# Tuning a helical minibinder against a nucleotidyltransferase domain

The target was a nucleotidyltransferase domain-containing protein from Chloroflexota: MSAKPFDTSVLDAALERERLALERERRQVVDRVLHLLDRWGPVYGIRSAYLFGSVARPGRFRQNSDVDLAVEQIDSQSFFRAWGHLSAELGRSLDLVELAHCPFAAKIRREGIEWTQST

The starting binder had 75 residues: QAFTPYEAIVYPAIIRKVRRLKRERRRLDEAGLGDGDEARELDLEIEYYEITFIRLWEQHYGVRPPRSELALLDQ

Predicted structure:
């Protein structure tokens, strides 16, 4: 009595292509965020920030993942507008965090992708 | 008819975030991992966003959110 092993090679290849495509998309989203901060960060009083969460971690990013962005500073009267504007430019859900109110700020600074305004 | 960035983007984003974090926290409990470092980190994130919901609601409306609005964070 013998049964042939199930051949998963087609499924394995499809999963690997999906993994690679998600990593390419993650890197593209990171680059886009950094360019938007270069352009719009100073307008909102953002001088330094960190990308964190799944967008900052290879292998954790999913097609519907939020972009998690933490700022060291932001003009308070611009906070809602900055959030709305950056989310619209990215075409993705954005989570905008103020590090001054954040009990996990040390982890974000340690593990995040840092952006600082050019001088 | 125009909605403010708070109403259109920020408010729904915080609600979705809290609900997602709470679902993940429940998954840890169901897997027997409710006492580990990951669970403690999720508890901190949930607390941050719940406090932030209240703070930003007050910033936008000038009053505390009613109980019915706070209840949306638990769905």
């Amino acid at each position: 009595m013998s049964a042939k092993p199930f051949d998963t090679s087609v499924l394995d290849a499809a999963l690997e292509r999906e993994r690679l495509a998600l990593e390419r998309e993650r890197r593209q989203v990171v680059d886009r965020v950094l360019h938007l901060l270069d352009r719009w960060g100073p307008v909102y009083g953002i001088r330094s920030a960190y990308l964190f969460g799944s967008v900052a971690r290879p292998g954790r990013f999913r097609q519907n993942s939020d972009v998690d962005l933490a700022v060291e500073q932001i003009d308070s009267q611009s906070f809602f507008r900055a959030w709305g504007h950056l989310s619209a430019e990215l075409g993705r859900s954005l989570d905008l965090v103020e590090l001054a109110h954040c009990p996990f700020a040390a982890k974000i600074r340690r593990e995040g992708i840092e952006w600082t305004q050019s001088t | 008819q125009a909605f403010t960035p708070y109403e259109a983007i920020v408010y729904p984003a915080i609600i979705r975030k809290v609900r997602r974090l709470k679902r993940e926290r429940r998954r840890l409990d169901e897997a027997g991992l409710g006492d580990g470092d990951e669970a403690r980190e999720l508890d901190l994130e949930i607390e941050y966003y719940e406090i932030t919901f209240i703070r930003l609601w007050e910033q936008h409306y000038g009053v505390r959110p009613p109980r019915s609005e706070l209840a949306l964070l638990d769905q």

The target site combined an aromatic helix face (Phe80, Trp83), an acidic cluster (Asp66, Asp68, Asp95) and a hydrophobic patch (Val97, Pro103, Phe104). The binder covered it with its first two helices.

All structures and binding outcomes here were computed, not measured. Each mutant was made from the best binder so far, called the baseline.

## 1. Tyr6Phe/Ile14Met/Lys17Gly

On binder helix 1, Tyr6 touched target Phe80, Ile14 touched Trp83, and Lys17 formed salt bridges with Asp68 and Asp95. Against the baseline, this mutant ranked far lower for predicted binding. No reliable complex emerged, perhaps because glycine both removes the charge and destabilizes helices.

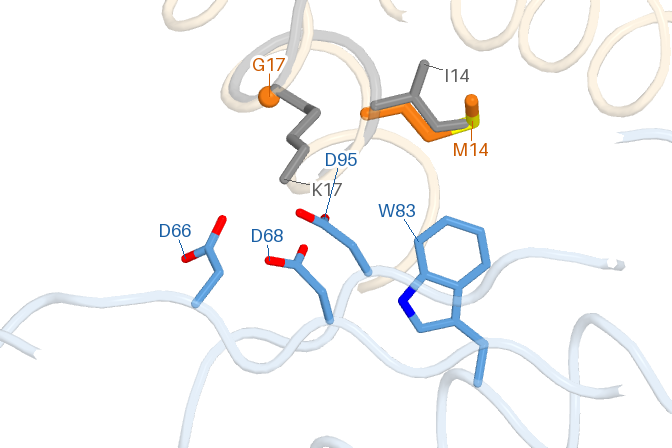
Lys17Gly and Ile14Met (old side chains gray, new orange) with target Asp66, Asp68, Trp83 and Asp95 (blue). Dashes in these pictures mark polar contacts in a single prediction; a bond that most other predictions lack is treated as absent in the text.

## 2. Ile9Val/Tyr48Leu/Tyr49Phe

Binder Ile9 rested on target Gly84. On helix 2, Tyr48 covered the hydrophobic patch and Tyr49 hydrogen-bonded to target Asp95. Put simply, these mutations made the binder stick more tightly in the prediction, and it became the baseline.

Leu48 reached target Phe52 while keeping Val97, Cys102 and Phe104. Phe49 lost the hydrogen bond but stayed packed, and binder Leu44 gained target Phe104. Less polar side chains may suit this patch, though no mutation was tested alone.

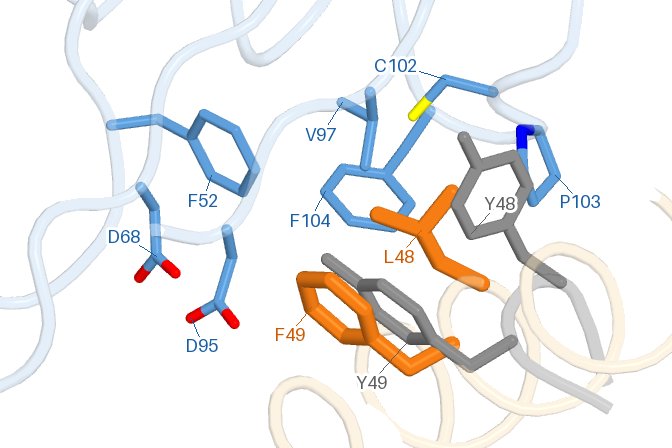
Tyr48Leu and Tyr49Phe with target Phe52, Asp95, Val97 and Phe104.

## 3. Val10Leu/Leu44Met/Leu56Met

Binder Val10 sat against target Phe80 and Trp83, Leu44 against Phe104, and Leu56 against Phe79 and Phe80. This mutant was predicted to bind worse.

Leu10 added target Gly84 and Met44 added Pro103, but Met56 lost Phe79. The binder shifted, shedding contacts at its Pro5, Val9 and Ala13. Extra bulk at position 10 may have displaced helix 1.

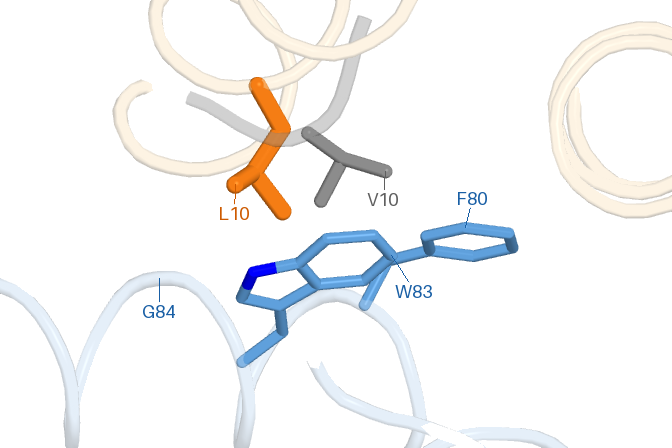
Val10Leu with target Phe80, Trp83 and Gly84.

## 4. Val9Ile/Thr52Ile/Ser68Arg

Binder Val9 touched target Gly84, Thr52 grazed Val97, and Ser68, on helix 3, had no lasting partner. What followed was impaired predicted binding. Ile52 settled onto target Val97, while binder Ala13 left Trp83. These small changes do not clearly explain the decline.

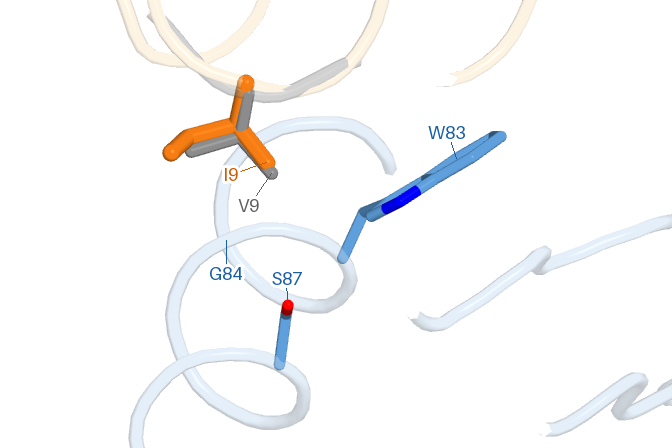
Val9Ile with target Trp83, Gly84 and Ser87.

## 5. Tyr6Leu/Arg55Met/His60Ile

Binder Tyr6 and His60 contacted target Phe80, and Arg55 hydrogen-bonded to His101. Built into the baseline, these mutations loosened modelled binding.

In a shifted pose, Leu6 and Met55 touched target Phe80, while Ile60 disengaged. The new hydrophobic contact apparently did not repay the lost hydrogen bond and histidine packing.

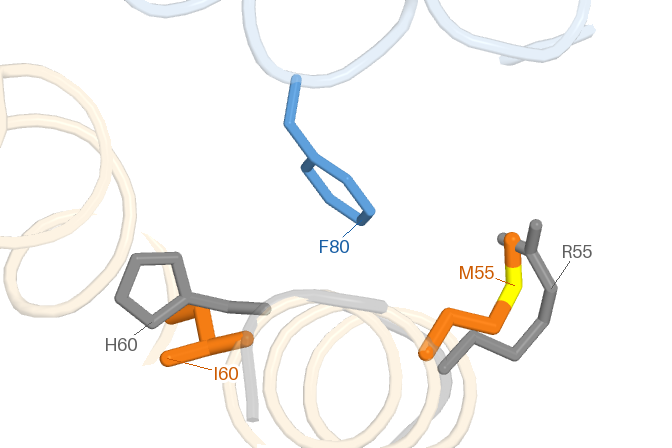
Arg55Met and His60Ile with target Phe80, the old binder overlaid on the new pose.

## 6. Lys17Phe/Glu45Asp/Phe49Met

Binder Lys17 paired with the acidic cluster, Glu45 brushed target Phe104, and Phe49 lay on Asp95 and Val97. The mutant ranked far below the baseline for predicted binding and could not be placed reliably. Phenylalanine cannot form salt bridges, a likely contributor.

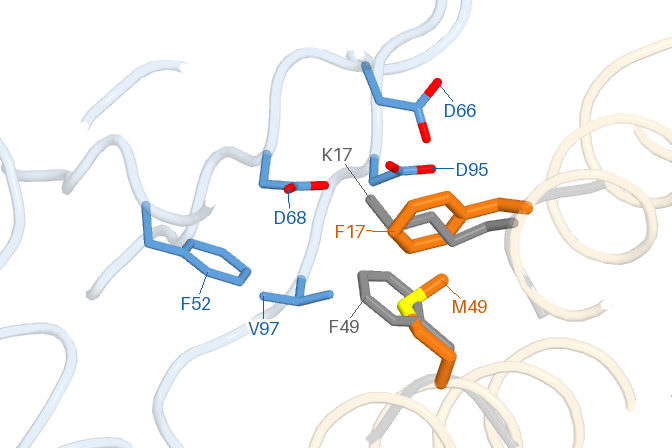
Lys17Phe and Phe49Met overlaid on the baseline pose, with target Asp66, Asp68, Asp95 and Val97.

## 7. Val9Asp/Lys17Arg/Glu41Arg

Binder Val9 met target Gly84, Lys17 met the aspartates, and Glu41 paired with target Arg57 and Lys107. In short, the mutant was expected to stick far less tightly.

No convincing pose was found. Although Arg17 kept its positive charge, Arg41 may have repelled the target's basic residues, and Asp9 put a charge at a packing position.

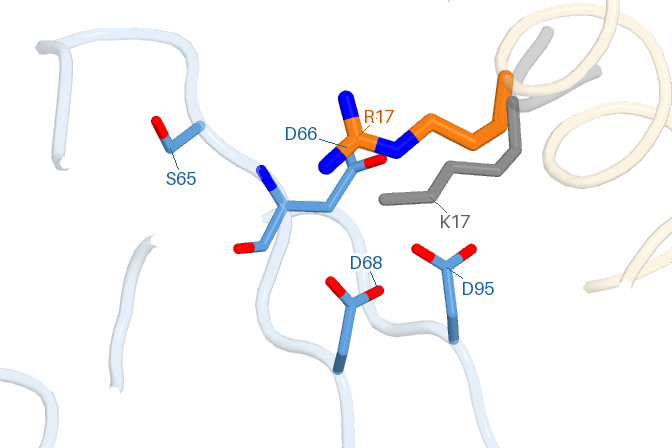
Lys17Arg overlaid on the baseline pose, with target Asp66, Asp68 and Asp95.

## 8. Tyr6Val/Glu41Val/Arg55Phe

Binder Tyr6 leaned on target Phe80, Glu41 bridged to Arg57 and Lys107, and Arg55 bonded to His101. The prediction here was much worse binding, with no dependable pose. Removing an aromatic ring and both sets of polar interactions together was plausibly too costly.

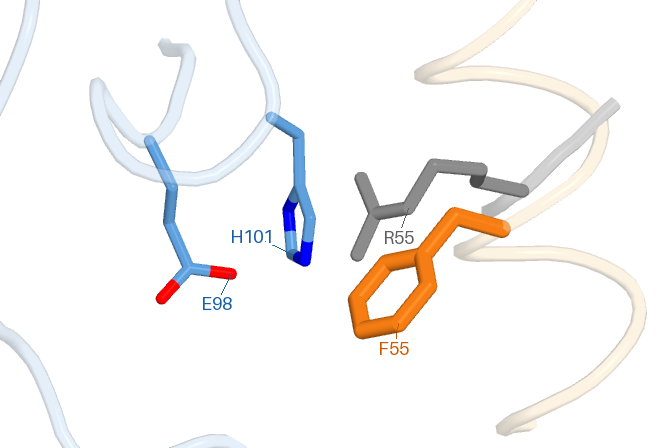
Arg55Phe with target Glu98 and His101.

## 9. Val10Glu/Arg20Ala/Leu48Phe

Binder Val10 touched the aromatic face, Arg20 paired with target Asp66, and Leu48 occupied the hydrophobic patch. The change severely impaired computed binding and left the pose uncertain. Burying glutamate against aromatic rings is a likely penalty, as is removing a salt bridge.

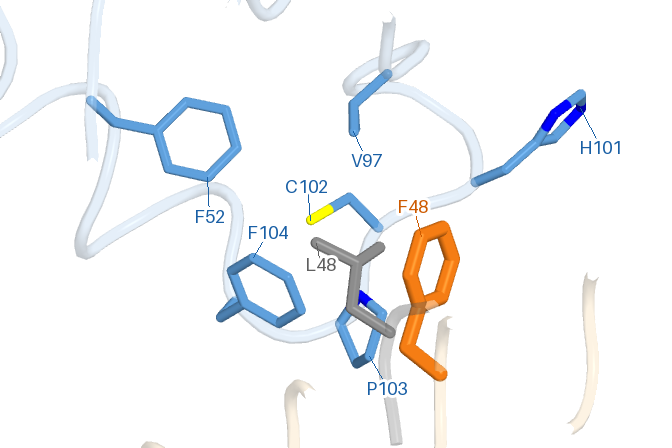
Leu48Phe with target Phe52, Val97 and Phe104.

## 10. Leu44Met/Leu48Pro/Phe49Leu

Binder Leu44, Leu48 and Phe49 spanned the target from Phe104 to Asp95. Introducing these mutations greatly weakened predicted binding, and no trustworthy complex resulted. Proline lacks the backbone amide hydrogen that a helix relies on, so it probably distorted helix 2.

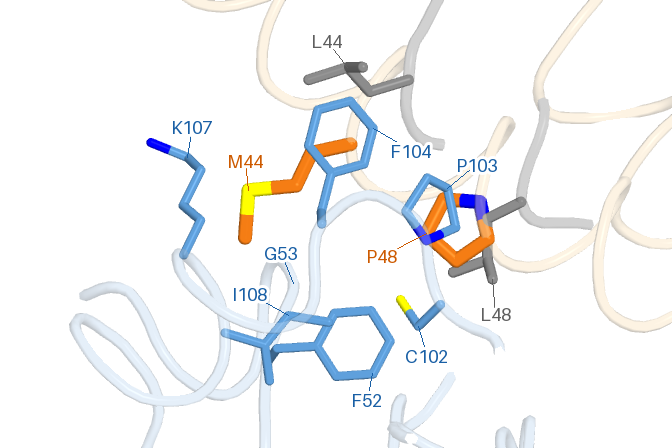
Leu48Pro and Leu44Met with target Phe52, Pro103, Phe104 and Lys107.

## 11. Val10Ile/Lys17His/Leu48Tyr

Binder Val10, Lys17 and Leu48 engaged the aromatic face, acidic cluster and hydrophobic patch, respectively. Compared with the baseline, predicted binding ranked far lower, with no settled pose. The starting design had accommodated Tyr48, so suspicion falls more on the short, mostly neutral His17.

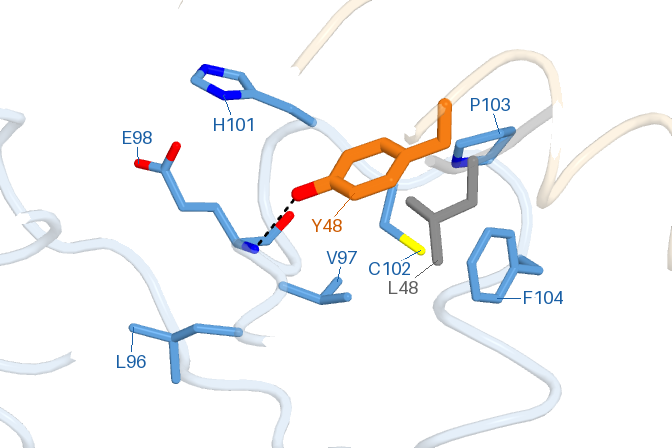
Leu48Tyr with target Val97, His101, Pro103 and Phe104.

## 12. Tyr6Lys/Val10Ile/Arg20Ser

Binder Tyr6 and Val10 shared target Phe80, while Arg20 bridged to Asp66. Simply put, the modelled binder held on less tightly.

Lys6 moved to target Arg81, Ile10 added Gly84, and Ser20 had no stable partner. The binder shifted and lost the same helix 1 contacts as mutant 3, again suggesting crowding at position 10.

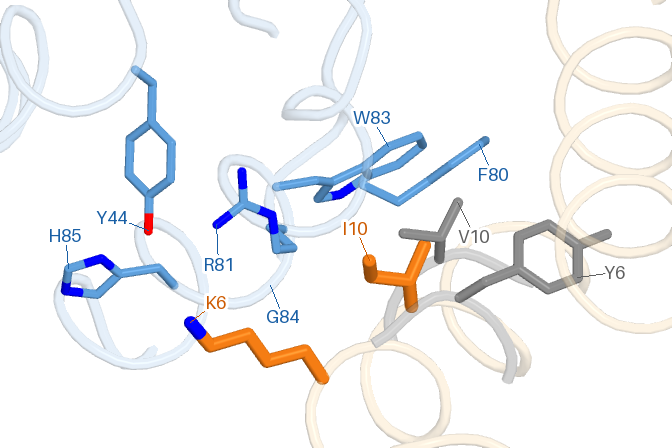
Val10Ile and Tyr6Lys with target Phe80, Arg81, Trp83 and Gly84.

## 13. Leu44Met/Glu45Gln/Arg67Ala

Binder Leu44 contacted target Phe104, Glu45 only skimmed it, and Arg67 made no persistent contact. This mutant was predicted to bind better and became the baseline.

Met44 covered target Pro103 and Phe104, and Gln45 also lay against Phe104. As the pose shifted, binder Tyr6 traded target Phe80 for Arg81, Gly84 and His85. Neutral glutamine may sit beside an aromatic ring more easily than glutamate, though its effect was not isolated.

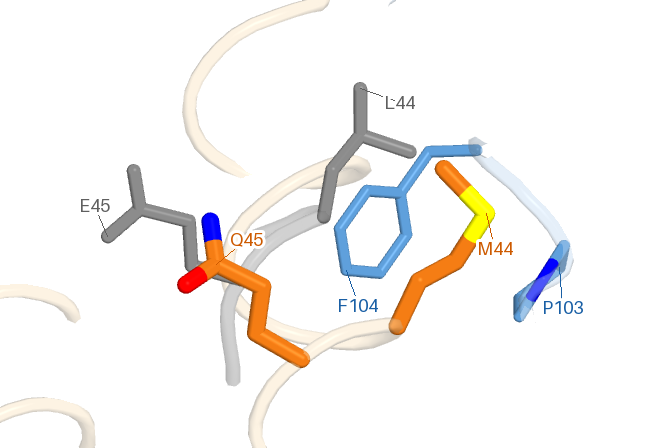
Leu44Met and Glu45Gln with target Pro103 and Phe104.

## 14. Lys17Phe/Arg20Asp/Glu41Asp

Binder Lys17 and Arg20 bridged to the acidic cluster, and Glu41 to target Lys107. A large loss of predicted binding followed, without a credible pose. Both positive charges were gone, and Asp20 probably repelled target Asp66.

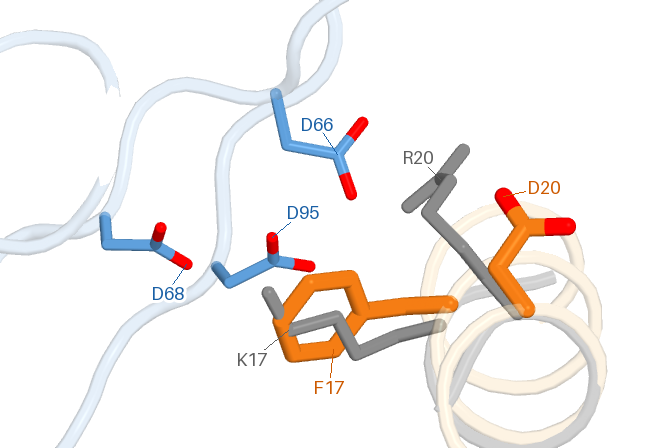
Lys17Phe and Arg20Asp overlaid on the baseline pose, with target Asp66, Asp68 and Asp95.

## 15. Val9Ile/Pro12Ala/Met44Leu

Binder Val9 touched target Gly84, Pro12 had no regular partner, and Met44 covered Pro103 and Phe104. Together, the mutations tightened predicted binding and were carried forward.

Leu44 kept both contacts, Ile9 only grazed the target, and Ala12 stayed unengaged, so contacts do not explain the gain. Replacing proline with helix-friendly alanine may have steadied helix 1.

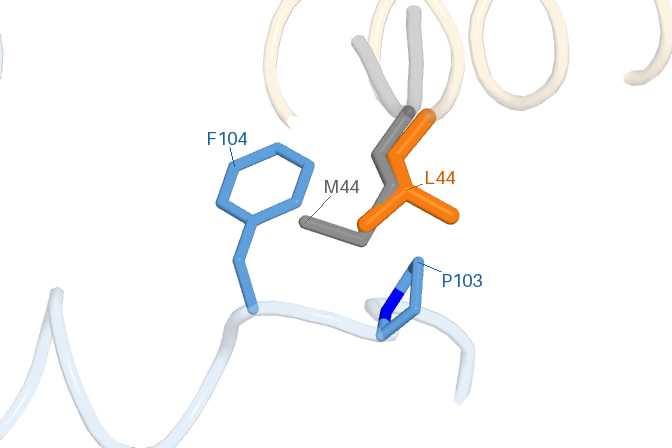
Met44Leu with target Pro103 and Phe104.

## 16. Tyr6Leu/Lys17Tyr/Leu44Gly

Binder Tyr6 lay across target Arg81, Gly84 and His85, Lys17 paired with Asp68 and Asp95, and Leu44 covered Pro103 and Phe104. For computed binding, the mutant ranked far beneath the baseline.

Leu6 kept only target Gly84, Tyr17 touched Asp95 without a salt bridge, and Gly44 scarcely reached Phe104, which binder Leu48 also lost. All three regions probably suffered.

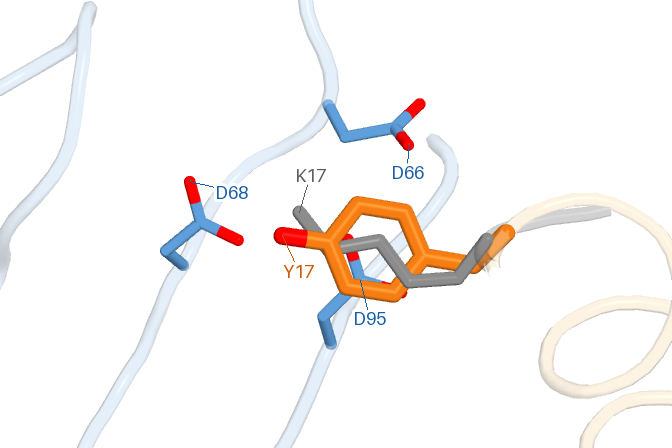
Lys17Tyr with target Asp66, Asp68 and Asp95.

## 17. Tyr6Phe/Ile14Leu/Lys17Phe

Binder Tyr6 sat near target Gly84, Ile14 on Trp83, and Lys17 against Asp68 and Asp95. In plain terms, the mutant was predicted to stick far more weakly, and its placement was uncertain. With two conservative swaps, the missing lysine is the likeliest cause.

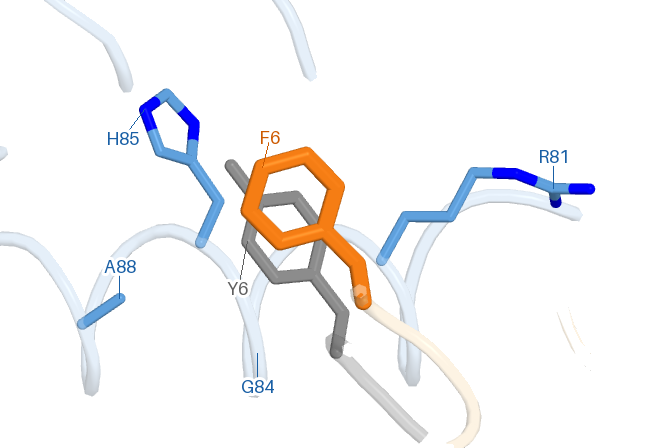
Tyr6Phe with target Arg81, Gly84, His85 and Ala88.

## What this target wants

Mutant 15 was best overall, with a confidently modelled interface and far better predicted binding than the start. Positions 9 and 44 had reverted, leaving Pro12Ala/Glu45Gln/Tyr48Leu/Tyr49Phe/Arg67Ala.

Final sequence: QAFTPYEAIVYAAIIRKVRRLKRERRRLDEAGLGDGDEARELDLQIELFEITFIRLWEQHYGVRPPASELALLDQ

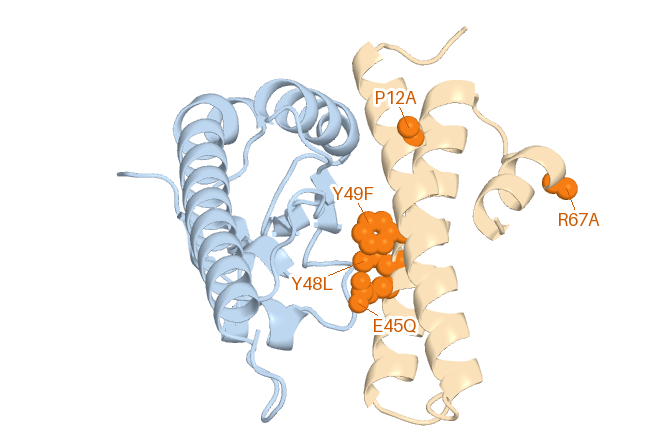
The final complex, with the target pale blue, the binder pale orange and side chains changed from the start as orange spheres.

The predictions favor positive charge facing the target's aspartates, supplied by binder Arg16, Lys17 and Arg20. Every mutant that replaced Lys17, even with arginine, fared far worse, though each carried other mutations. Binder Glu41 and Arg55 add salt bridges to target Lys107 and Glu98.

On the aromatic face, the predictions favor compact Val10, flanked by binder Tyr6 and Ile14 and supported by Thr52, Leu56 and Gln59. Around target Val97 and Phe104, they favor hydrophobic Leu44, Leu48 and Phe49 with neutral Gln45. They argue against bulk or charge at binder position 10, reversed charges at salt bridges, and proline or glycine within the contact helices.